# A helical minibinder against a bacterial t-SNARE homology protein

The starting design was a minibinder of 64 residues, folded into two helices that lay along a helical stretch of its target, a bacterial t-SNARE coiled-coil homology domain-containing protein. All structures and binding effects described here were computed rather than measured, and may be mistaken.

Target sequence: MALTEIEYGSLASSEIMNNNFQYLDNRISSVSETVSTNQAGVNSNIASINSTLTSMSEEIDADIEEINKSLEETIAKFSENGIFTTTYVNGTSWYREYFSDEKKETRVWLEQGGLCASRGTATFIKAFRDANYSLTLGTHNCNYEHGGISAKTAGNFTHYDGKGWSYSVEWHACGI

Starting design: GEEERERRRRARLARLLDNLLFEAEEYRDRLSDATSLQERREAVRDFKAILREIQEKEAEIMEE

The binder covered a largely hydrophobic stripe on the target, formed by Ile60, Ile64, Ile67, Leu71, Thr74 and Phe78. Beside this stripe, binder Arg40 and Lys48 formed salt bridges with target Asp61 and Asp63, respectively. The early turns of the binder's first helix reached onto the target's sheet and neighbouring loops, around Ile83, Tyr98 and Trp109.

## The helical stripe and adjoining loops

The first mutant was p.Leu13Tyr/p.Met62Ile. Leu13, in the binder's first helix, had rested against target Phe78 and Ile83, while Met62, near the end of the second, had touched target Asn81. The pair was predicted to be tolerated, without gain, and was not kept. Tyr13 preserved the leucine's contacts and added a hydrogen bond to Asn81, but Ile62 only grazed that residue, and binder Arg10 left target Ser100 and Val108. Gains and losses may have cancelled.

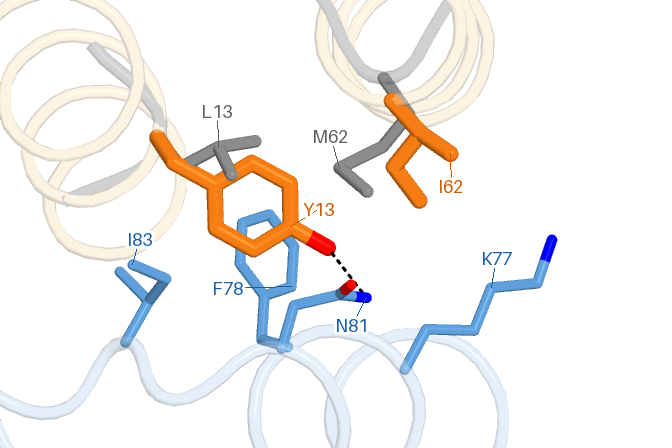
Substitutions p.Leu13Tyr/p.Met62Ile near target Phe78, Asn81 and Ile83, with old side chains in gray, new ones in orange and target residues in blue. Here and below, any dashes link polar atoms that lie close in one sampled model; the discussion ignores those that don't recur across predictions.

In p.Tyr27Arg/p.Lys48Leu, both replaced residues had leaned on target Ile67, and the lysine had also paired with target Asp63. This mutant came out far behind the starting design in the prediction. It could not be placed reliably on the target, so its contacts were unknown. Loss of the aromatic packing, the salt bridge or both might have been responsible.

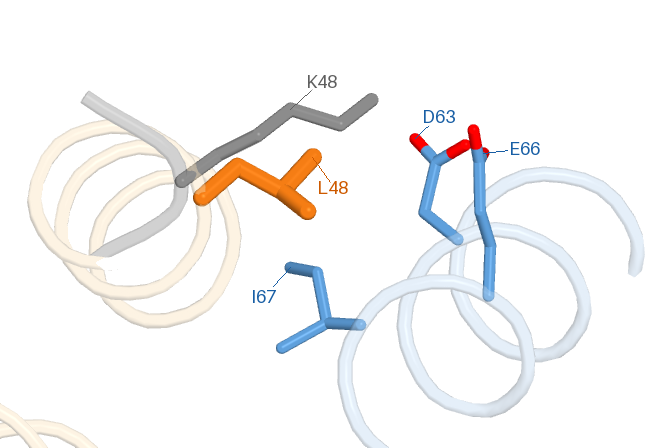
Substitution p.Lys48Leu, overlaid on the earlier pose, with target Asp63, Glu66 and Ile67.

The mutant p.Glu4Asp/p.Val44Tyr altered a glutamate with no lasting target contact and a second-helix valine that sat against target Asp63, Ile64 and Ile67. It was predicted to destabilize the complex severely. No dependable binding arrangement emerged, and the valine's position within the interface made its replacement the likelier cause.

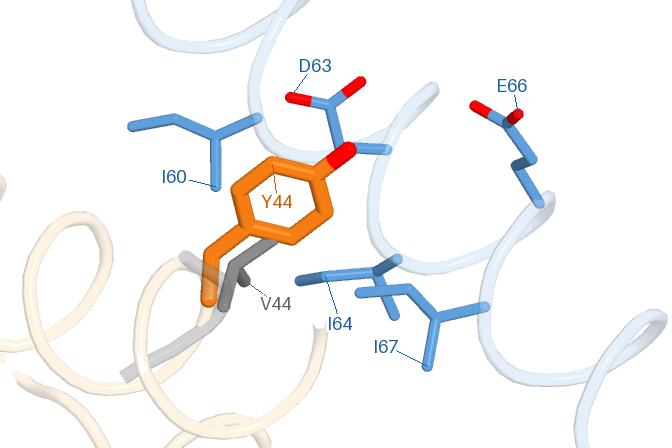
Substitution p.Val44Tyr, overlaid on the earlier pose, with target Asp63, Ile64 and Ile67.

Next came p.Arg10Phe/p.Met62Gly. Binder Arg10 had lain against target Ile83, Ser100 and Val108, and Met62 against target Asn81. By the score, the mutant was level with the starting design, which stayed in place. Phe10 spread over target Gly82, Ile83, Tyr98, Phe99 and Val108, whereas Gly62 made no persistent contact and binder Arg15 parted from target Trp109. The new aromatic packing may only have offset those losses.

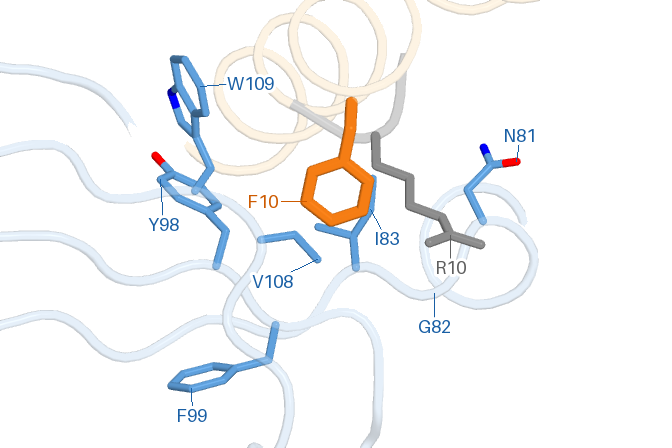
Substitution p.Arg10Phe among target Gly82, Ile83, Tyr98, Phe99 and Val108.

The substitution p.Val44Tyr was then made alone, again replacing the valine that faced target Asp63, Ile64 and Ile67. It was predicted to be highly damaging, and the binder had no reliable placement. The tyrosine was therefore sufficient to account for the earlier double mutant's result. Its large ring probably could not fit where the helices approached closely.

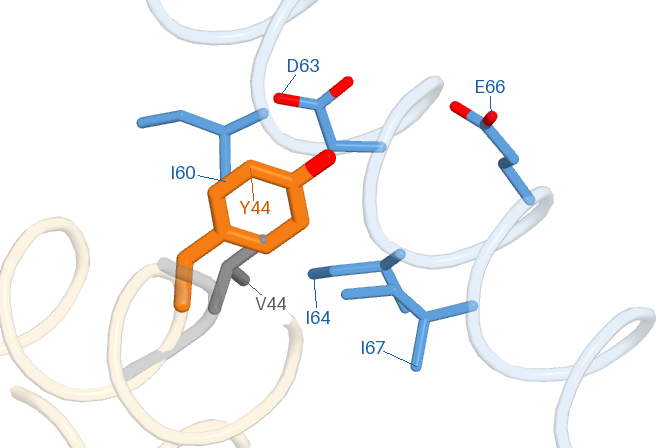
The single substitution p.Val44Tyr, overlaid on the earlier pose, with target Ile60, Asp63, Ile64 and Ile67.

The mutant p.Arg10Lys/p.Val44Ala changed that same valine, together with the arginine beside target Ile83, Ser100 and Val108. It was predicted to stabilize the complex and became the best design so far, carrying both substitutions forward. Lys10 touched target Gly82, Ile83 and Ser100 and formed a hydrogen bond to the Ser100 backbone, while Ala44 merely brushed target Ile64 and Ile67. Hydrogen bonds also appeared from binder Asp18 to target Trp109 and from binder Tyr27 to target Asn68. A smaller residue at position 44 may have let the helices settle together, consistent with the tyrosine result, but neither substitution could be credited separately.

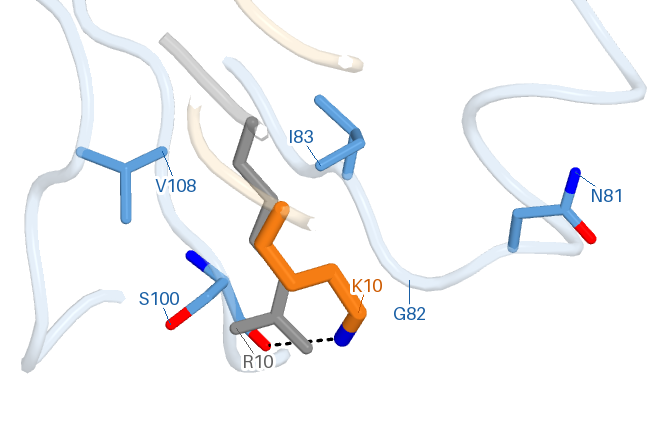
Substitution p.Arg10Lys beside target Gly82, Ile83, Ser100 and Val108.

## The ends of the stripe and its flanks

Early in the binder's second helix, p.Leu37Asp replaced a leucine that had touched target Leu53, Ser57 and Ile60. The change was predicted to be harmless but no improvement, and was not retained. Asp37 stayed against Ser57 and Ile60 and formed a hydrogen bond to the serine, while binder Arg40 gained contact with Ile60. This end of the interface was probably exposed enough for a polar interaction to replace some hydrophobic packing.

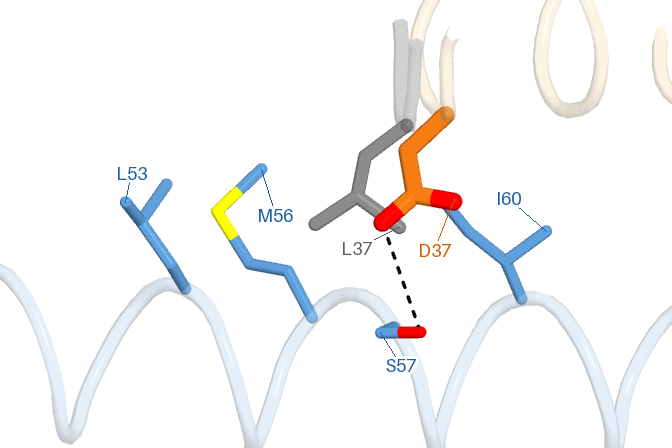
Substitution p.Leu37Asp near target Leu53, Ser57 and Ile60.

Two first-helix leucines were exchanged in p.Leu16Ser/p.Leu21Glu. Leu16 had met target Phe78, and Leu21 had met target Ile75 and Arg96. The mutant was greatly inferior to the best design so far by the score, and its position on the target was uncertain. Polar side chains presumably covered this largely nonpolar patch poorly, despite the chance for glutamate to pair with Arg96.

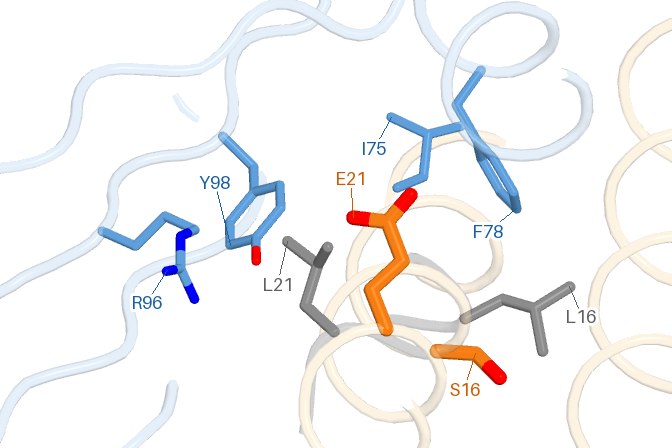
Substitutions p.Leu16Ser/p.Leu21Glu, overlaid on the earlier pose, with target Ile75, Phe78 and Arg96.

In p.Leu16Phe/p.Arg40Ala, the leucine beside target Phe78 became aromatic, and the arginine paired with target Asp61 became alanine. Together they were predicted to be very harmful. No trustworthy model of the complex resulted, leaving crowding at Phe78 and removal of the salt bridge as possible explanations.

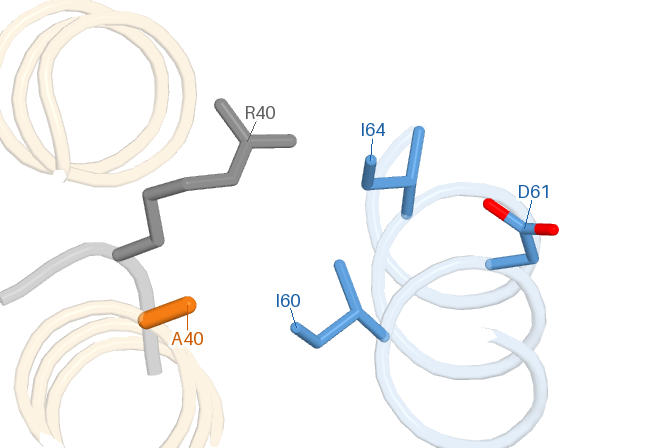
Substitution p.Arg40Ala opposite target Ile60, Asp61 and Ile64.

The single substitution p.Glu58Ile changed a second-helix glutamate that had rested on target Phe78 and formed a hydrogen bond to target Asn81. It came out far behind in the prediction. Ile58 made only glancing contact with target Asn50 and Leu53, a long way along the helix, and binder Lys10 and Asp18 lost their hydrogen bonds to target Ser100 and Trp109. The modelled binder had apparently shifted, suggesting that a polar residue here helped to set its position.

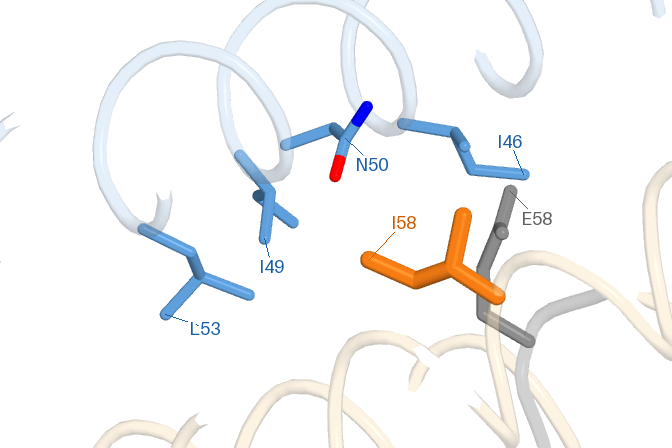
Substitution p.Glu58Ile, with the old binder overlaid on the new pose, near target Asn50 and Leu53.

The mutant p.Arg7Lys/p.Ala14Glu involved an arginine that had scarcely reached target Thr106 and an alanine that lay against target Ile83 and Tyr98. A large destabilization of the complex was predicted, with no well-defined binding mode. Because the first exchange was conservative and peripheral, the likelier cause was a long, charged glutamate entering a nonpolar space suited to a methyl group.

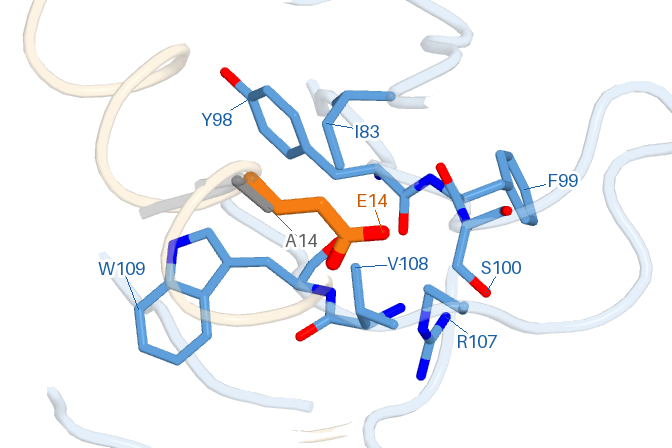
Substitution p.Ala14Glu, overlaid on the earlier pose, with target Ile83, Tyr98 and Trp109.

Both substitutions in p.Arg41Lys/p.Leu51Tyr lay in the second helix, where Arg41 had touched target Ile60 and Leu51 had touched target Ser70, Leu71 and Thr74. By the score, this mutant was far inferior. Its contacts could not be assigned with confidence. Tyrosine may have been too bulky for the stripe, although a contribution from the lysine could not be excluded.

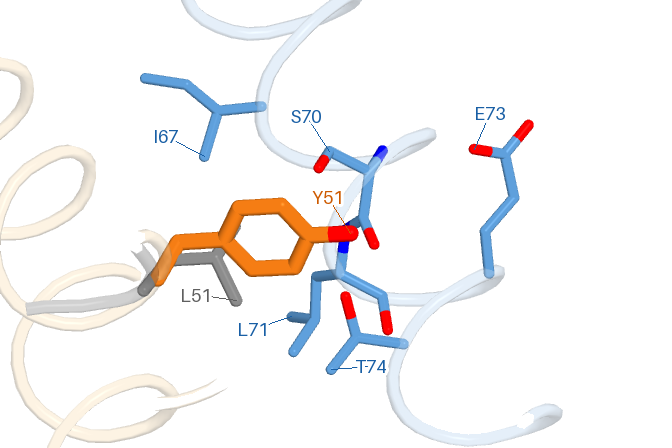
Substitution p.Leu51Tyr, overlaid on the earlier pose, with target Ser70, Leu71 and Thr74.

With p.Glu58Gln, the glutamate next to target Phe78 and Asn81 became its amide. This was predicted to be tolerated, leaving the best design so far unchanged. Gln58 lay against target Lys77 and Phe78 and formed a hydrogen bond to the backbone of target Thr74. Elsewhere, binder Asp18 and Tyr27 lost their hydrogen bonds to target Trp109 and Asn68, and binder Leu21 left target Ile75. Set beside the isoleucine result, this suggested that position 58 needed a flexible polar side chain more than a negative charge.

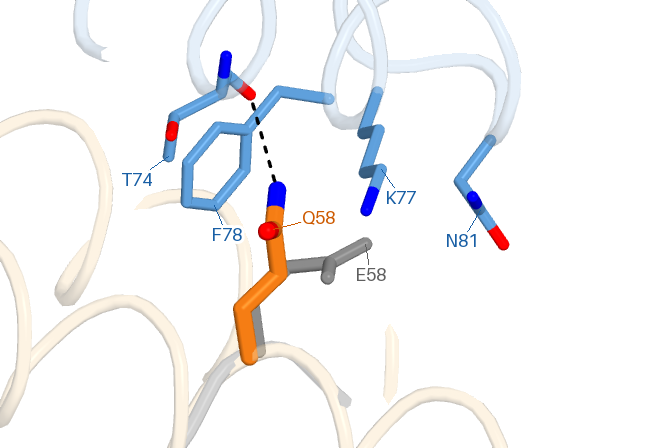
Substitution p.Glu58Gln among target Thr74, Lys77, Phe78 and Asn81.

## The sheet face and the neighbouring helix

In p.Arg15Gln/p.Met62Ile, the replaced arginine had rested on target Trp109 and the methionine on target Asn81. The combination was predicted to be advantageous, and both substitutions joined the best design so far. Each new side chain kept its predecessor's partner. Binder Lys10 moved its hydrogen bond from the backbone of target Ser100 to that of Asn81 and left target Gly82, while binder Tyr27 lost its bond to target Asn68. These contacts did not explain the gain, and neither substitution was tested alone.

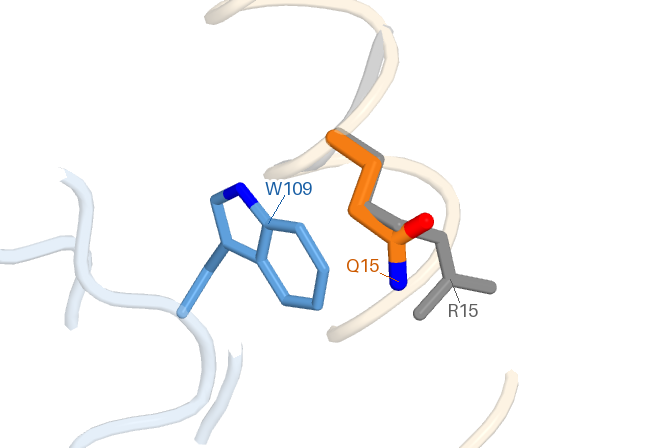
Substitution p.Arg15Gln beside target Trp109.

The mutant p.Leu21Met/p.Tyr27Thr exchanged the leucine against target Ile75 and Arg96 and the tyrosine against target Ile67. It fell far behind the best design so far in the prediction, and no convincing placement was found. Threonine may have been too short to reach Ile67 and less suited to a helix, or flexible methionine may have fitted less well than leucine.

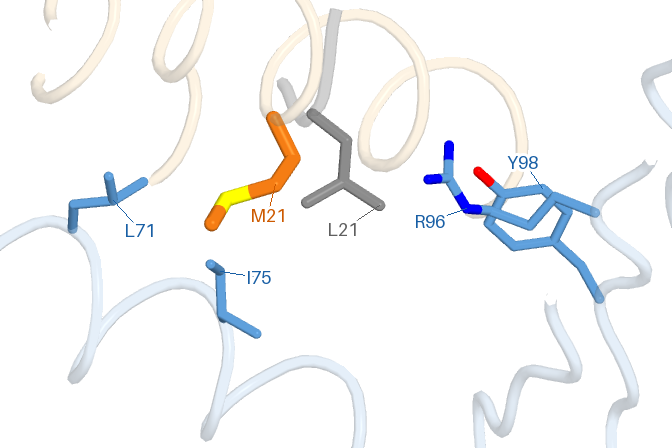
Substitution p.Leu21Met, overlaid on the earlier pose, with target Leu71, Ile75 and Arg96.

The substitution p.Asp18Asn altered a first-helix aspartate that formed hydrogen bonds to target Tyr98 and Trp109 and lay close to the similarly charged target Glu111. It was predicted to be harmless, with no clear benefit, and was not carried forward. Asn18 formed hydrogen bonds to Tyr98 and Glu111 but no longer touched Trp109. Relief of the charge repulsion may have been balanced by that loss.

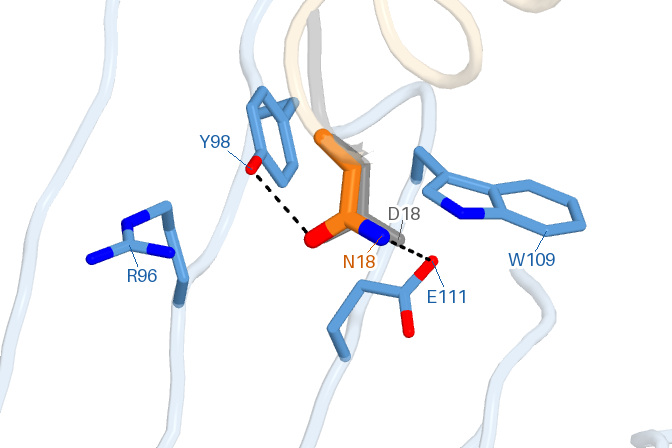
Substitution p.Asp18Asn facing target Tyr98, Trp109 and Glu111.

In p.Leu16Tyr/p.Arg40Tyr, tyrosines replaced the leucine on target Phe78 and the arginine paired with target Asp61. The pair was predicted to be severely damaging, and the binding geometry was unresolved. Like the earlier mutant at these positions, it combined a larger residue at 16 with removal of the salt bridge, so either change could have been responsible.

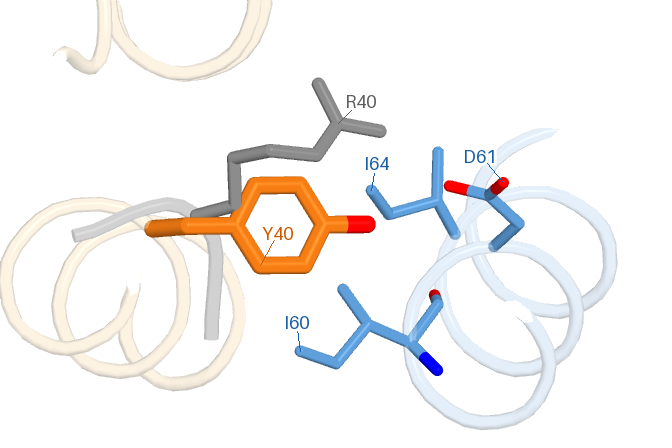
Substitution p.Arg40Tyr, overlaid on the earlier pose, with target Ile60, Asp61 and Ile64.

The mutant p.Asp18Ser replaced the aspartate lying among target Tyr98, Trp109 and Glu111. It came out ahead of the best design so far in the prediction and was kept. Ser18 rested on Tyr98 and formed a hydrogen bond to Glu111, giving up the Trp109 contact. Removing the charge was unlikely to be the whole reason, since asparagine had also done so. The smaller serine may have met Glu111 with less crowding or better geometry.

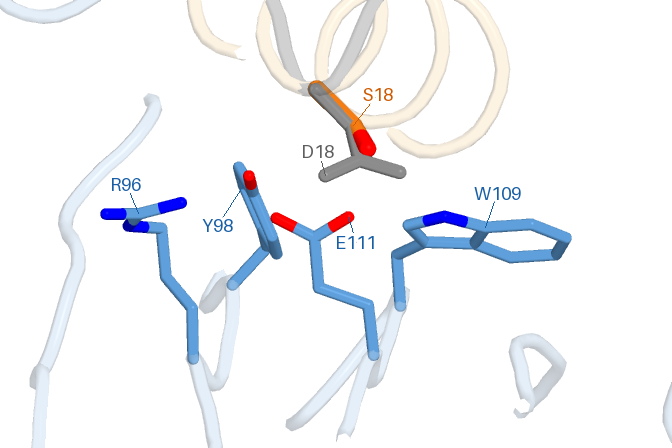
Substitution p.Asp18Ser facing target Arg96, Tyr98, Trp109 and Glu111.

## The interface as a whole

The best design overall carried p.Arg10Lys/p.Arg15Gln/p.Asp18Ser/p.Val44Ala/p.Met62Ile. It was far superior to the starting design by the score, and its interface was modelled with confidence.

Final design: GEEERERRRKARLAQLLSNLLFEAEEYRDRLSDATSLQERREAARDFKAILREIQEKEAEIIEE

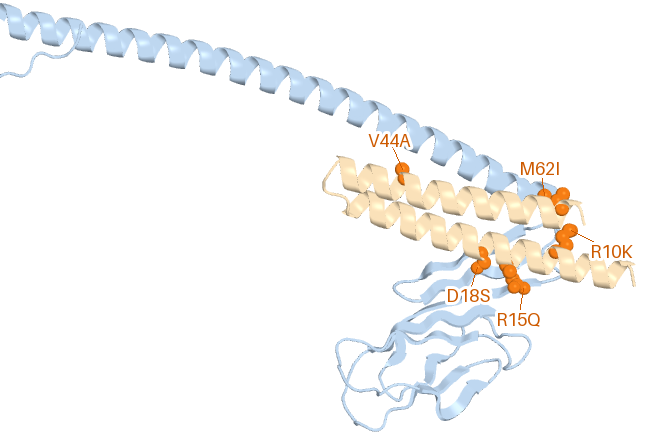
The final complex, with the target in pale blue, the binder in pale orange and side chains that differ from the start as orange spheres.

The predictions favored a binder that covered the target's stripe from Ile60 to Phe78 with closely fitting hydrophobic side chains. Binder Leu13, Leu16, Leu17, Leu20, Leu21, Tyr27, Leu31, Phe47 and Leu51 supplied most of this surface. At its edges, binder Arg40 paired with target Asp61, and binder Gln55 formed hydrogen bonds to target Ser70 and Thr74. These positions were changed only in pairs or not at all, so their individual importance remained an inference.

Elsewhere on the binder, the predictions favored small residues at 14 and 44, a small neutral hydrogen bond donor at 18 opposite target Glu111, and glutamate or glutamine at 58. Binder positions 10, 37 and 62 accepted varied chemistry, and Lys10, Gln15, Ala44 and Ile62 were predicted to be helpful only as members of pairs. The clearest choices to avoid were tyrosine at 44 and isoleucine at 58. The double mutants also argued, less directly, against acidic residues at 14 or 21, aromatic bulk at 16 or 51, and removal of the binder's Tyr27 ring or Arg40 salt bridge.